Mutating a nanobody against holo-[acyl-carrier-protein] synthase

The starting design is a 115-residue nanobody that sits against a largely helical patch of holo-[acyl-carrier-protein] synthase from the PVC group of bacteria.

Target sequence: MKRAPEAACVLGTGIDLVENDRMKETLAEWAGRFRNRVFLEDEQRYCESKAEPWRHYAGRFAVKEAVSKAFGTGVGEHIGWLDIEVLRDPDTGAPEVRLSEKGRKLAASRGVHRVLASLSHTRHYAVAHALLVGESSGREQ

Starting nanobody: QLQLVESGGGLVQAGGSMRLSCAASRNFSAFDMGWHRQAPGKQRELVAKIDNDSPSPADSVKGRFTISRDNTKNTVYLQMNSLKVEDTAVYYCAAFNIRDFHTYWGQGTQVTVSS

Modelled complex:
Amino acid sequence: MKRAPEAACVLGTGIDLVENDRMKETLAEWAGRFRNRVFLEDEQRYCESKAEPWRHYAGRFAVKEAVSKAFGTGVGEHIGWLDIEVLRDPDTGAPEVRLSEKGRKLAASRGVHRVLASLSHTRHYAVAHALLVGESSGREQ
Amino acid sequence: QLQLVESGGGLVQAGGSMRLSCAASRNFSAFDMGWHRQAPGKQRELVAKIDNDSPSPADSVKGRFTISRDNTKNTVYLQMNSLKVEDTAVYYCAAFNIRDFHTYWGQGTQVTVSS
Repeated sequence: MKRAPEAACVLGTGIDLVENDRMKETLAEWAGRFRNRVFLEDEQRYCESKAEPWRHYAGRFAVKEAVSKAFGTGVGEHIGWLDIEVLRDPDTGAPEVRLSEKGRKLAASRGVHRVLASLSHTRHYAVAHALLVGESSGREQ
Repeated sequence: QLQLVESGGGLVQAGGSMRLSCAASRNFSAFDMGWHRQAPGKQRELVAKIDNDSPSPADSVKGRFTISRDNTKNTVYLQMNSLKVEDTAVYYCAAFNIRDFHTYWGQGTQVTVSS
């Protein structure tokens, strides 16, 4: 008789590093089309409310990349930029991830119950880490 | 990786016209394209960009310069009319693809406008 798998497992991890100045240059050079392809309206509104919007854009970009890497797909056909919404926990300020319907279907197909994210800044960089947490599907076999 | 090569620069009299070309090493239909210039001792500045099929010239050249693209030839053009001595600069082609999160630059081509 095989023992049941653990109830919670890490099913994926991803990390991404973004240069703040590179984000600043990209926003200045390629403007609203870039913003609209990568960031939801609520994300743009939040970032534009800040004194240095490009730093907050860099953080959200890093989280989206980290989440896509944690799924093992990168940003593309299976999960896109706009499928990963980065929210701010009102009590802690920590990043929270909300998936679109498409993103939730991907997560469910992989047994992922939660997407966790963490974000840190220096003056020059934003770094994000993502964890996919769920149940192992080792019951079969 | 994308490589960009500018051509068509040179010497032209004020009031004249010139067309710059930027050849890309591969298909760039997914890229946003632009032209910048840098005069001696000055910072590089945007001249014109085209995202999809929507051209946006900078205010300083509006009505005189036109950016266009030919995806079948992997080439971007800058048509420069009514040239002024102030337009003298090295002109750079630039390309951006969101998947790379990177701007690719050409080597530049010199444009010199004589009075």

Residues are numbered sequentially along each chain, not by an antibody scheme. The binder's CDR3 loop supplies a hydrophobic core: Phe96, Ile98 and Phe101 all rest on target Phe34, with Ile98 also reaching target Val38 and Trp81, and Phe101 reaching target Arg22, Met23, Thr26 and Phe61. Target Trp30 lies against binder Asp32 and Phe96 and hydrogen-bonds to binder Thr103. Binder Asp32 also forms a salt bridge with target Arg37, binder Asp51 and Asn52 meet target Arg33, and framework His36 hydrogen-bonds to target Glu29.

All structures and binding outcomes here are computed rather than measured, so they may be mistaken. Every mutation is in the binder, and each variant is built on and compared with the working design, the best one so far.

1. Q: What do Asn52→Gly, Phe101→Tyr and His102→Gly do to the starting design? A: Predicted binding is reduced, so the starting design stays. Tyr101 gains target Val18 and hydrogen-bonds to the backbone of target Glu19, but leaves target Met23 and Phe34, while Gly52 loses contact with target Arg33. Position 102 is peripheral either way. Satisfying the new hydroxyl may draw the ring away from its hydrophobic partners.

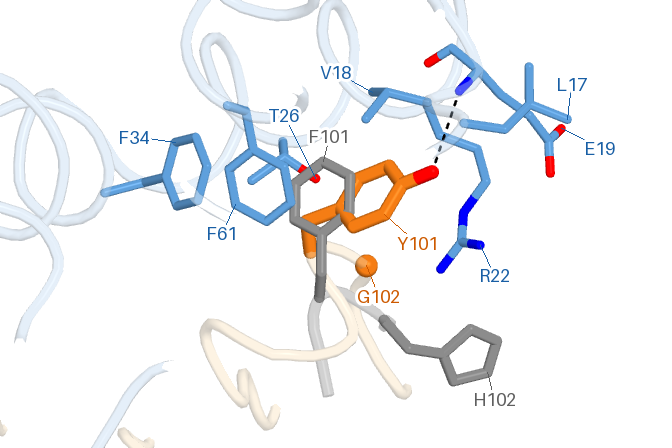
Phe101→Tyr and His102→Gly near target Glu19, Arg22 and Phe61, with old side chains in gray, new ones in orange and target residues in blue. Here and below, any dashes link polar atoms that lie close in one sampled model; some don't hold up in repeat predictions, and the text doesn't count them.

2. Q: How does the design fare with Asp51→Glu, Arg99→Ala and His102→Gln? A: Predicted binding is improved, and all three enter the working design. In CDR2, Glu51 touches target Arg33 and keeps the backbone hydrogen bond, just as aspartate does. Position 99 has no lasting contact before or after, and position 102 loses a faint one with target Arg22. These contacts do not explain the gain.

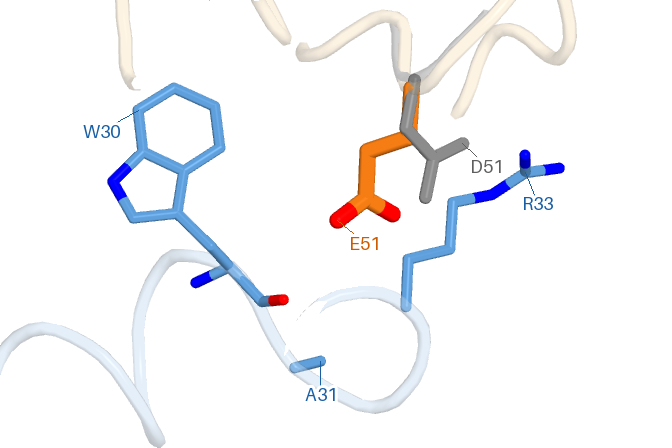
Asp51→Glu beside target Trp30, Ala31 and Arg33.

3. Q: What follows from Glu51→Gln, Asn52→Glu and Ala95→Tyr? A: This variant is expected to be a much weaker binder. It cannot be placed reliably on the target, so only the old contacts offer clues. Binder Ala95 just grazes target Trp30, and a tyrosine may not fit there. The other two mutations shift a negative charge along CDR2, beside target Arg33.

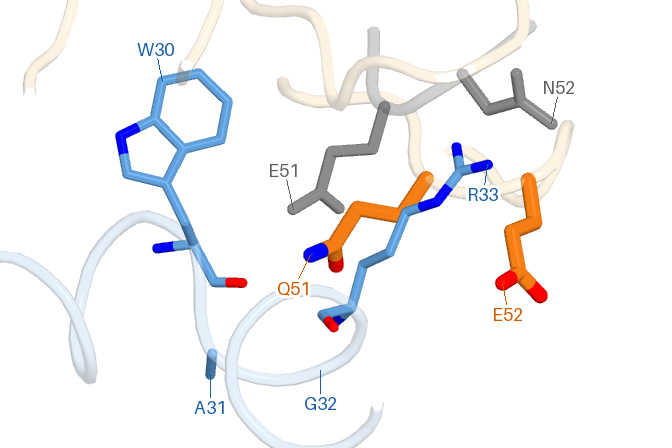
Glu51→Gln and Asn52→Glu with target Trp30, Ala31, Gly32 and Arg33.

4. Q: What is the effect of Asp32→Lys and Met33→Asn in CDR1? A: The pair is predicted to be very harmful. No dependable complex emerges. Binder Asp32 pairs with target Arg37 in the working design, so lysine plausibly turns attraction into repulsion. Binder Met33 only brushes target Trp30, but a polar replacement might disturb the nanobody's own packing.

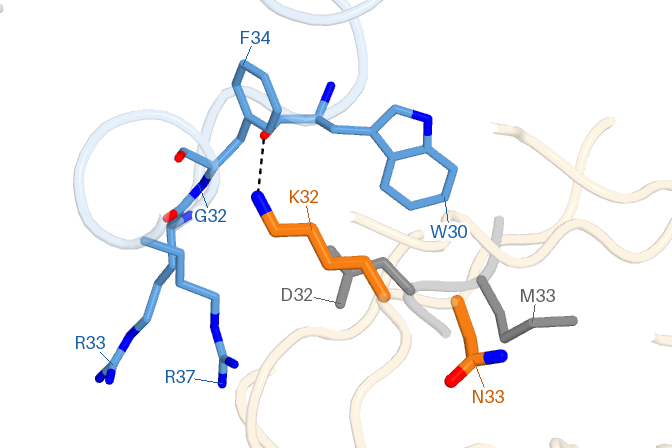
Asp32→Lys and Met33→Asn near target Trp30, Arg33 and Arg37.

5. Q: How does a variant with Asp32→Arg, Glu51→Ser and Phe101→Leu compare? A: It is far inferior by the score, and its position on the target is uncertain. Arginine replaces the acid that pairs with target Arg37, serine shortens the side chain lying against target Arg33, and leucine removes the ring next to target Phe34 and Phe61. Any of these could contribute.

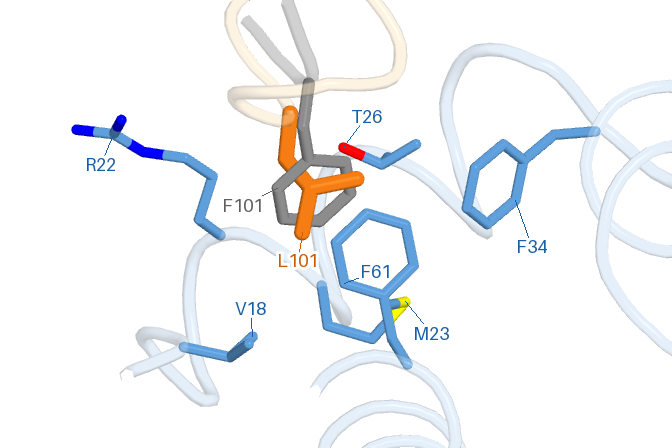
Phe101→Leu among target Arg22, Met23, Phe34 and Phe61.

6. Q: What happens with Asn52→Gly and Ala99→Ser? A: Predicted binding is greatly improved, and both are carried forward. Position 52 still only skims target Arg33, and position 99 still has no regular partner. The difference appears at binder Glu51, which now settles against target Trp30 and Gly32 and hydrogen-bonds to the latter's backbone. Glycine's flexibility may let its neighbour fit this target loop, though neither mutation is tested alone.

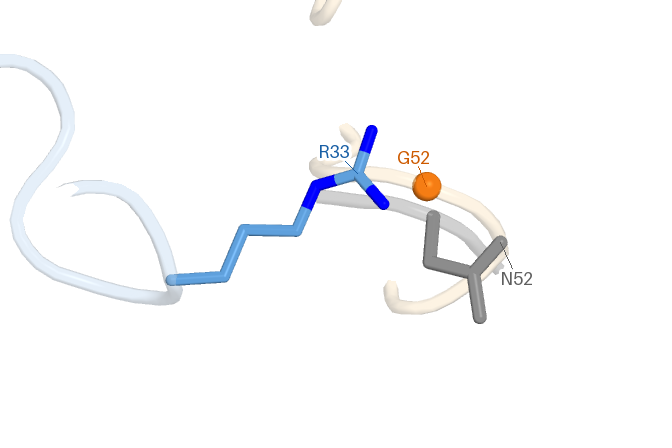
Asn52→Gly next to target Arg33.

7. Q: Where do Glu51→Thr, Gly52→Phe and Ile98→Tyr leave the design? A: By the model, it is much less likely to bind, with no trustworthy placement. Threonine is probably too short to reproduce the contacts of Glu51 with the target loop, and phenylalanine restricts the backbone beside it. Tyrosine may overfill the space Ile98 occupies among target Phe34, Arg37, Val38 and Trp81.

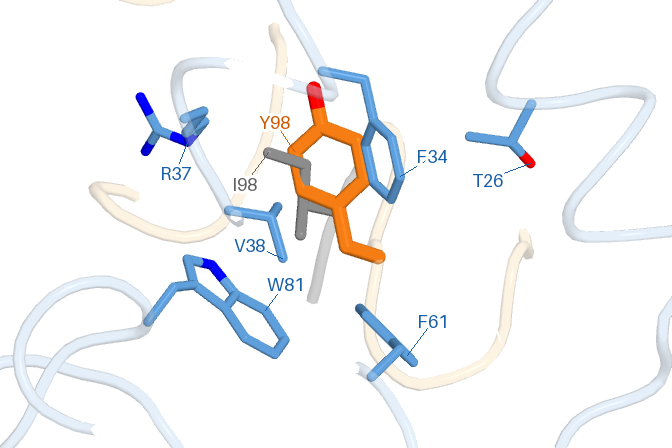
Ile98→Tyr with target Phe34, Arg37, Val38 and Trp81.

8. Q: What comes of Ala30→Gly, Ala95→Gly and Phe101→Val? A: Predicted binding is sharply reduced. Val101 keeps most of the ring's partners but loses target Phe34 and the backbone hydrogen bond to target Arg22. The glycines give up faint contacts, and binder Glu51 no longer rests on target Trp30 and Gly32, although binder Asp32 regains its salt bridge to target Arg37. Valine may underfill the hydrophobic site.

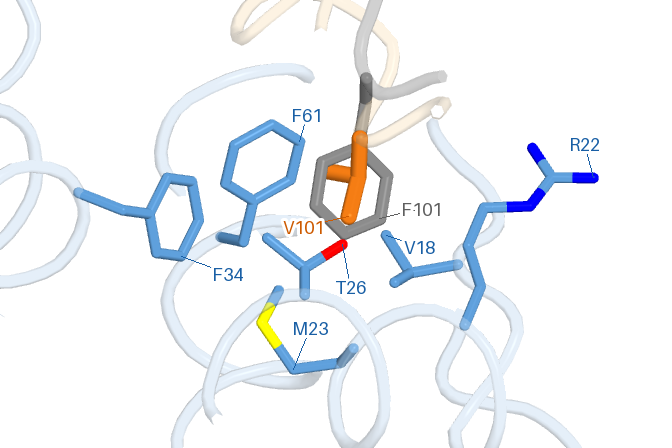
Phe101→Val amid target Arg22, Met23, Thr26, Phe34 and Phe61.

9. Q: How do Phe96→Thr, Phe101→Gln and Thr103→Met in CDR3 affect the design? A: Together they are predicted to be very harmful, and the binding geometry is unresolved. Both rings that cover target Thr26 and Phe34 give way to polar side chains, which probably suit that surface poorly. Methionine also lacks the hydroxyl of Thr103, a hydrogen-bond partner of target Trp30.

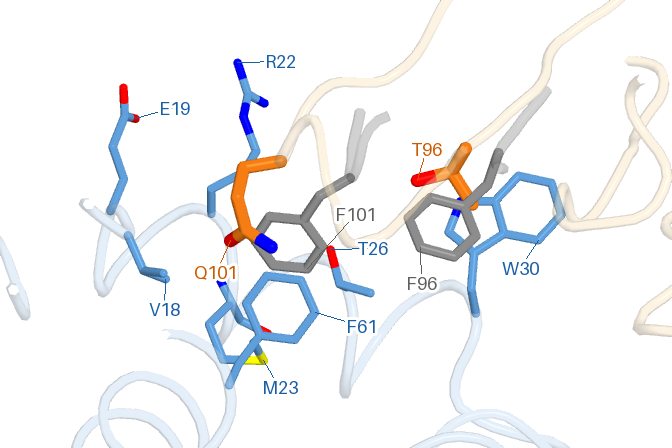
Phe101→Gln and Phe96→Thr near target Arg22, Thr26, Trp30 and Phe61.

10. Q: What results from Asp32→Asn, Ala94→Val and Ile98→Leu? A: A much weaker binder is expected, and no reliable structure shows why. Asparagine removes the charge that pairs with target Arg33 in the current working design. Leucine branches differently from isoleucine and may fit less well against target Val38 and Trp81, while valine adds bulk near target Trp30.

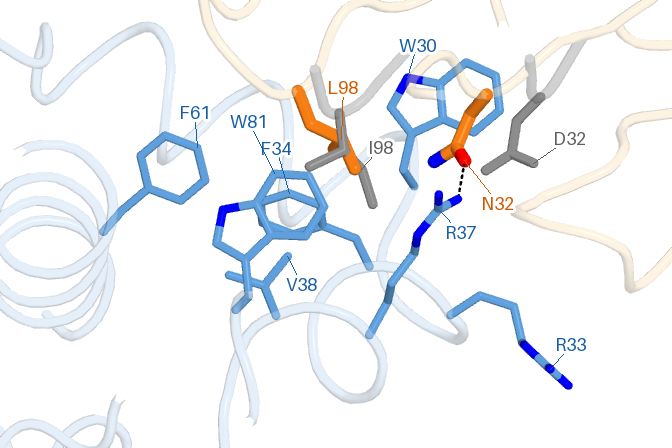
Ile98→Leu and Asp32→Asn with target Trp30, Arg33, Val38 and Trp81.

11. Q: What about Glu51→Asp with Phe101→Tyr? A: The variant is far inferior by the score. Asp51 forms a salt bridge with target Arg33 but lets go of target Trp30 and Gly32. Tyr101 again bonds to the backbone of target Glu19 and loses target Met23. Despite some new contacts elsewhere, binder His36 and Lys49 both lose their hydrogen bonds to target Glu29, suggesting a looser fit around the target loop.

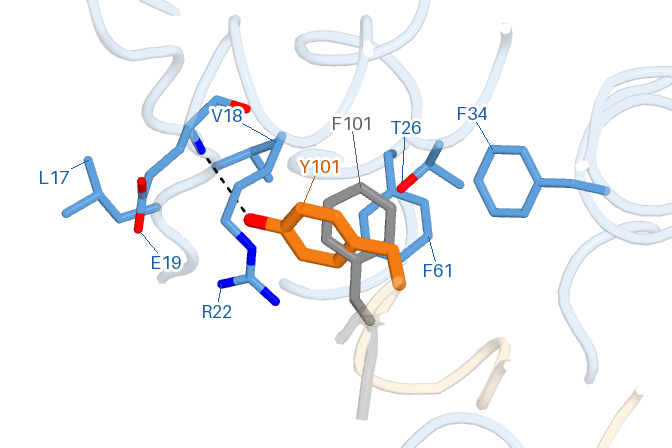
Phe101→Tyr beside target Val18, Glu19, Phe34 and Phe61.

12. Q: How does the design respond to Ile98→Gln and Phe101→Val? A: It becomes much less likely to bind, by the model, and finds no convincing position. Both original residues lie on target Phe34 and its hydrophobic neighbours. Making one polar and the other smaller probably leaves that surface poorly covered.

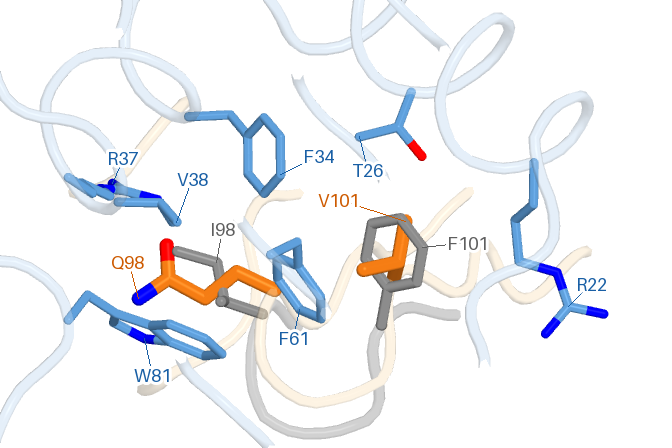
Phe101→Val and Ile98→Gln among target Phe34, Val38, Phe61 and Trp81.

13. Q: What do Glu51→Phe and Thr103→Gln bring? A: Predicted binding is greatly reduced, and the complex is too uncertain to read. A phenyl ring cannot stand in for glutamate in hydrogen bonding to the backbone of target Gly32. Glutamine is polar, but may be too long to preserve the bond between Thr103 and target Trp30.

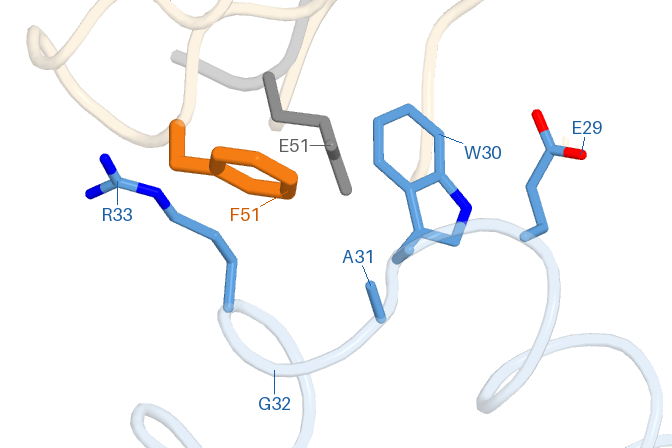
Glu51→Phe near target Glu29, Trp30, Gly32 and Arg33.

14. Q: How do Asp32→Ser, Met33→Leu and Phe101→Leu turn out? A: The combination is predicted to be strongly harmful. Ser32 stays on target Trp30 but trades the salt bridge with target Arg33 for a hydrogen bond to target Arg37. Leu101 loses target Thr26 and the backbone bond to target Arg22, and binder Glu51 separates from target Gly32. Position 33 remains marginal, so the lost charge and ring are the likelier causes.

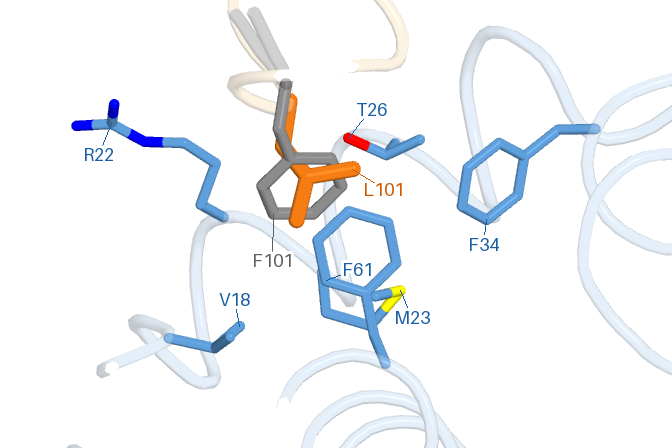
Phe101→Leu with target Arg22, Met23, Thr26 and Phe34.

15. Q: What is the outcome of Gly52→Tyr and Phe96→Tyr? A: This is expected to be a far weaker binder, with no well-defined fit. Phe96 sits against target Thr26, Trp30 and Phe34, where an added hydroxyl might be buried without a partner. Tyrosine at position 52 could also prevent the backbone shape that glycine allows.

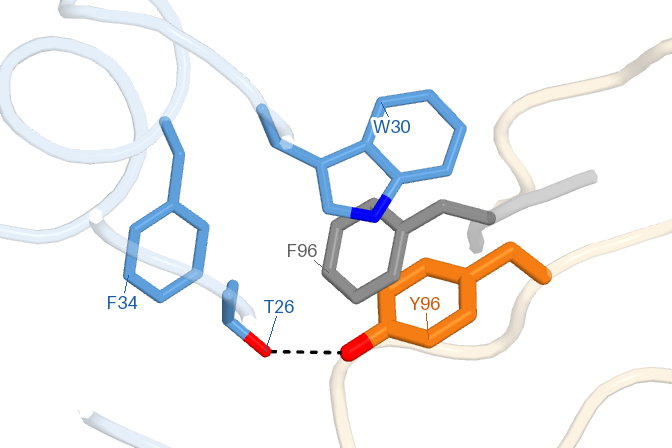
Phe96→Tyr against target Thr26, Trp30 and Phe34.

16. Q: How does a variant with Lys49→Arg, Gly52→Ile and Ile98→Tyr do? A: By the score it is far inferior, and its placement is doubtful. Binder Lys49 hydrogen-bonds to the backbone of target Glu29, a geometry that arginine may not match. As in variant 7, losing Gly52 and enlarging Ile98 come together, so their effects cannot be separated.

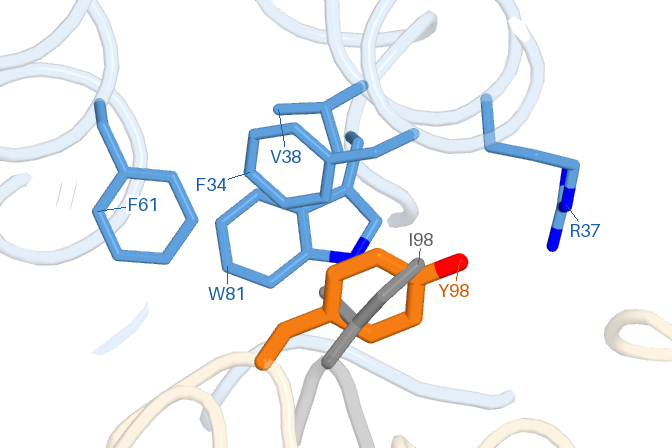
Ile98→Tyr near target Phe34, Val38, Phe61 and Trp81.

17. Q: What happens with Ala30→Asp, Met33→Leu and Ser54→Val? A: Predicted binding is improved, and all three join the working design. Where Ala30 only grazes target Arg33 and Arg37, Asp30 makes a backbone hydrogen bond to Arg37, and its charge may suit this basic patch. Leu33, like methionine, hardly meets target Trp30, and position 54 has no lasting contact. Binder Lys49 now also reaches target Trp30, and binder Ile98 reaches target Phe61. No single mutation can be credited.

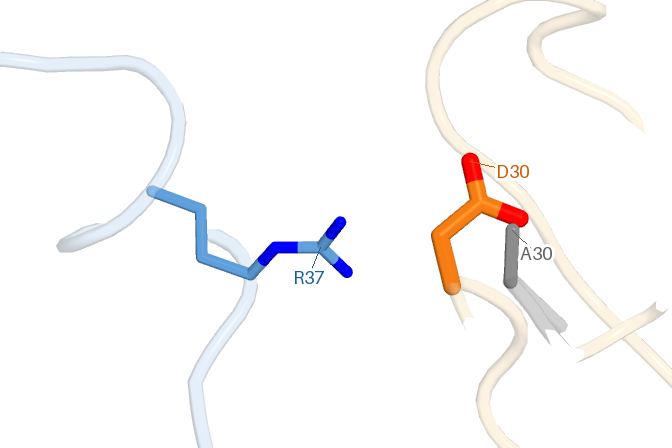
Ala30→Asp beside target Arg37.

Variant 17 is the best design overall, far superior to the start by the score, and its interface is predicted with confidence. Relative to the start, it carries Ala30→Asp, Met33→Leu, Asp51→Glu, Asn52→Gly, Ser54→Val, Arg99→Ser and His102→Gln.

Final nanobody: QLQLVESGGGLVQAGGSMRLSCAASRNFSDFDLGWHRQAPGKQRELVAKIEGDVPSPADSVKGRFTISRDNTKNTVYLQMNSLKVEDTAVYYCAAFNISDFQTYWGQGTQVTVSS

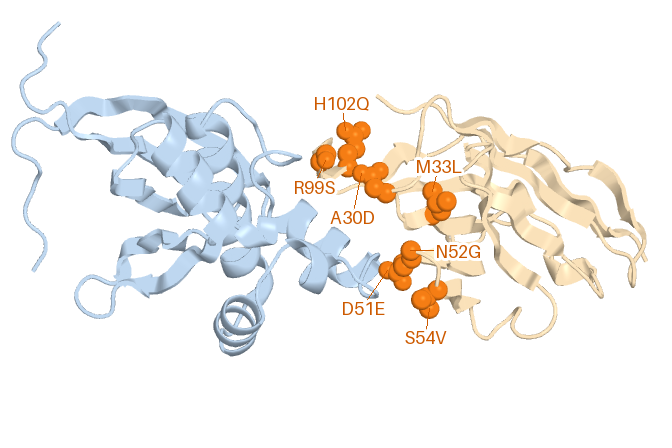
The whole final complex, with the target in pale blue, the binder in pale orange and side chains that differ from the start as orange spheres.

Against this target, the predictions favor a hydrophobic CDR3 core of Phe96, Ile98 and Phe101 gathered around target Phe34. Every variant that alters this core fares worse, whether the replacement is smaller, more polar, differently branched or a tyrosine, although each also carries other mutations.

Around the core, they favor acidic binder residues at positions 30 and 32, facing target Arg33 and Arg37. In CDR2 they favor glutamate at 51, long enough to reach the backbone of target Ala31 and Gly32, with glycine beside it at 52. Binder His36 and Lys49 supply hydrogen bonds to target Glu29, and binder Thr103 supplies one to target Trp30. The preferred designs keep these polar partners and avoid a neutral or positive residue at 32, a short or uncharged one at 51, bulk at 52 and any reshaping of the hydrophobic core.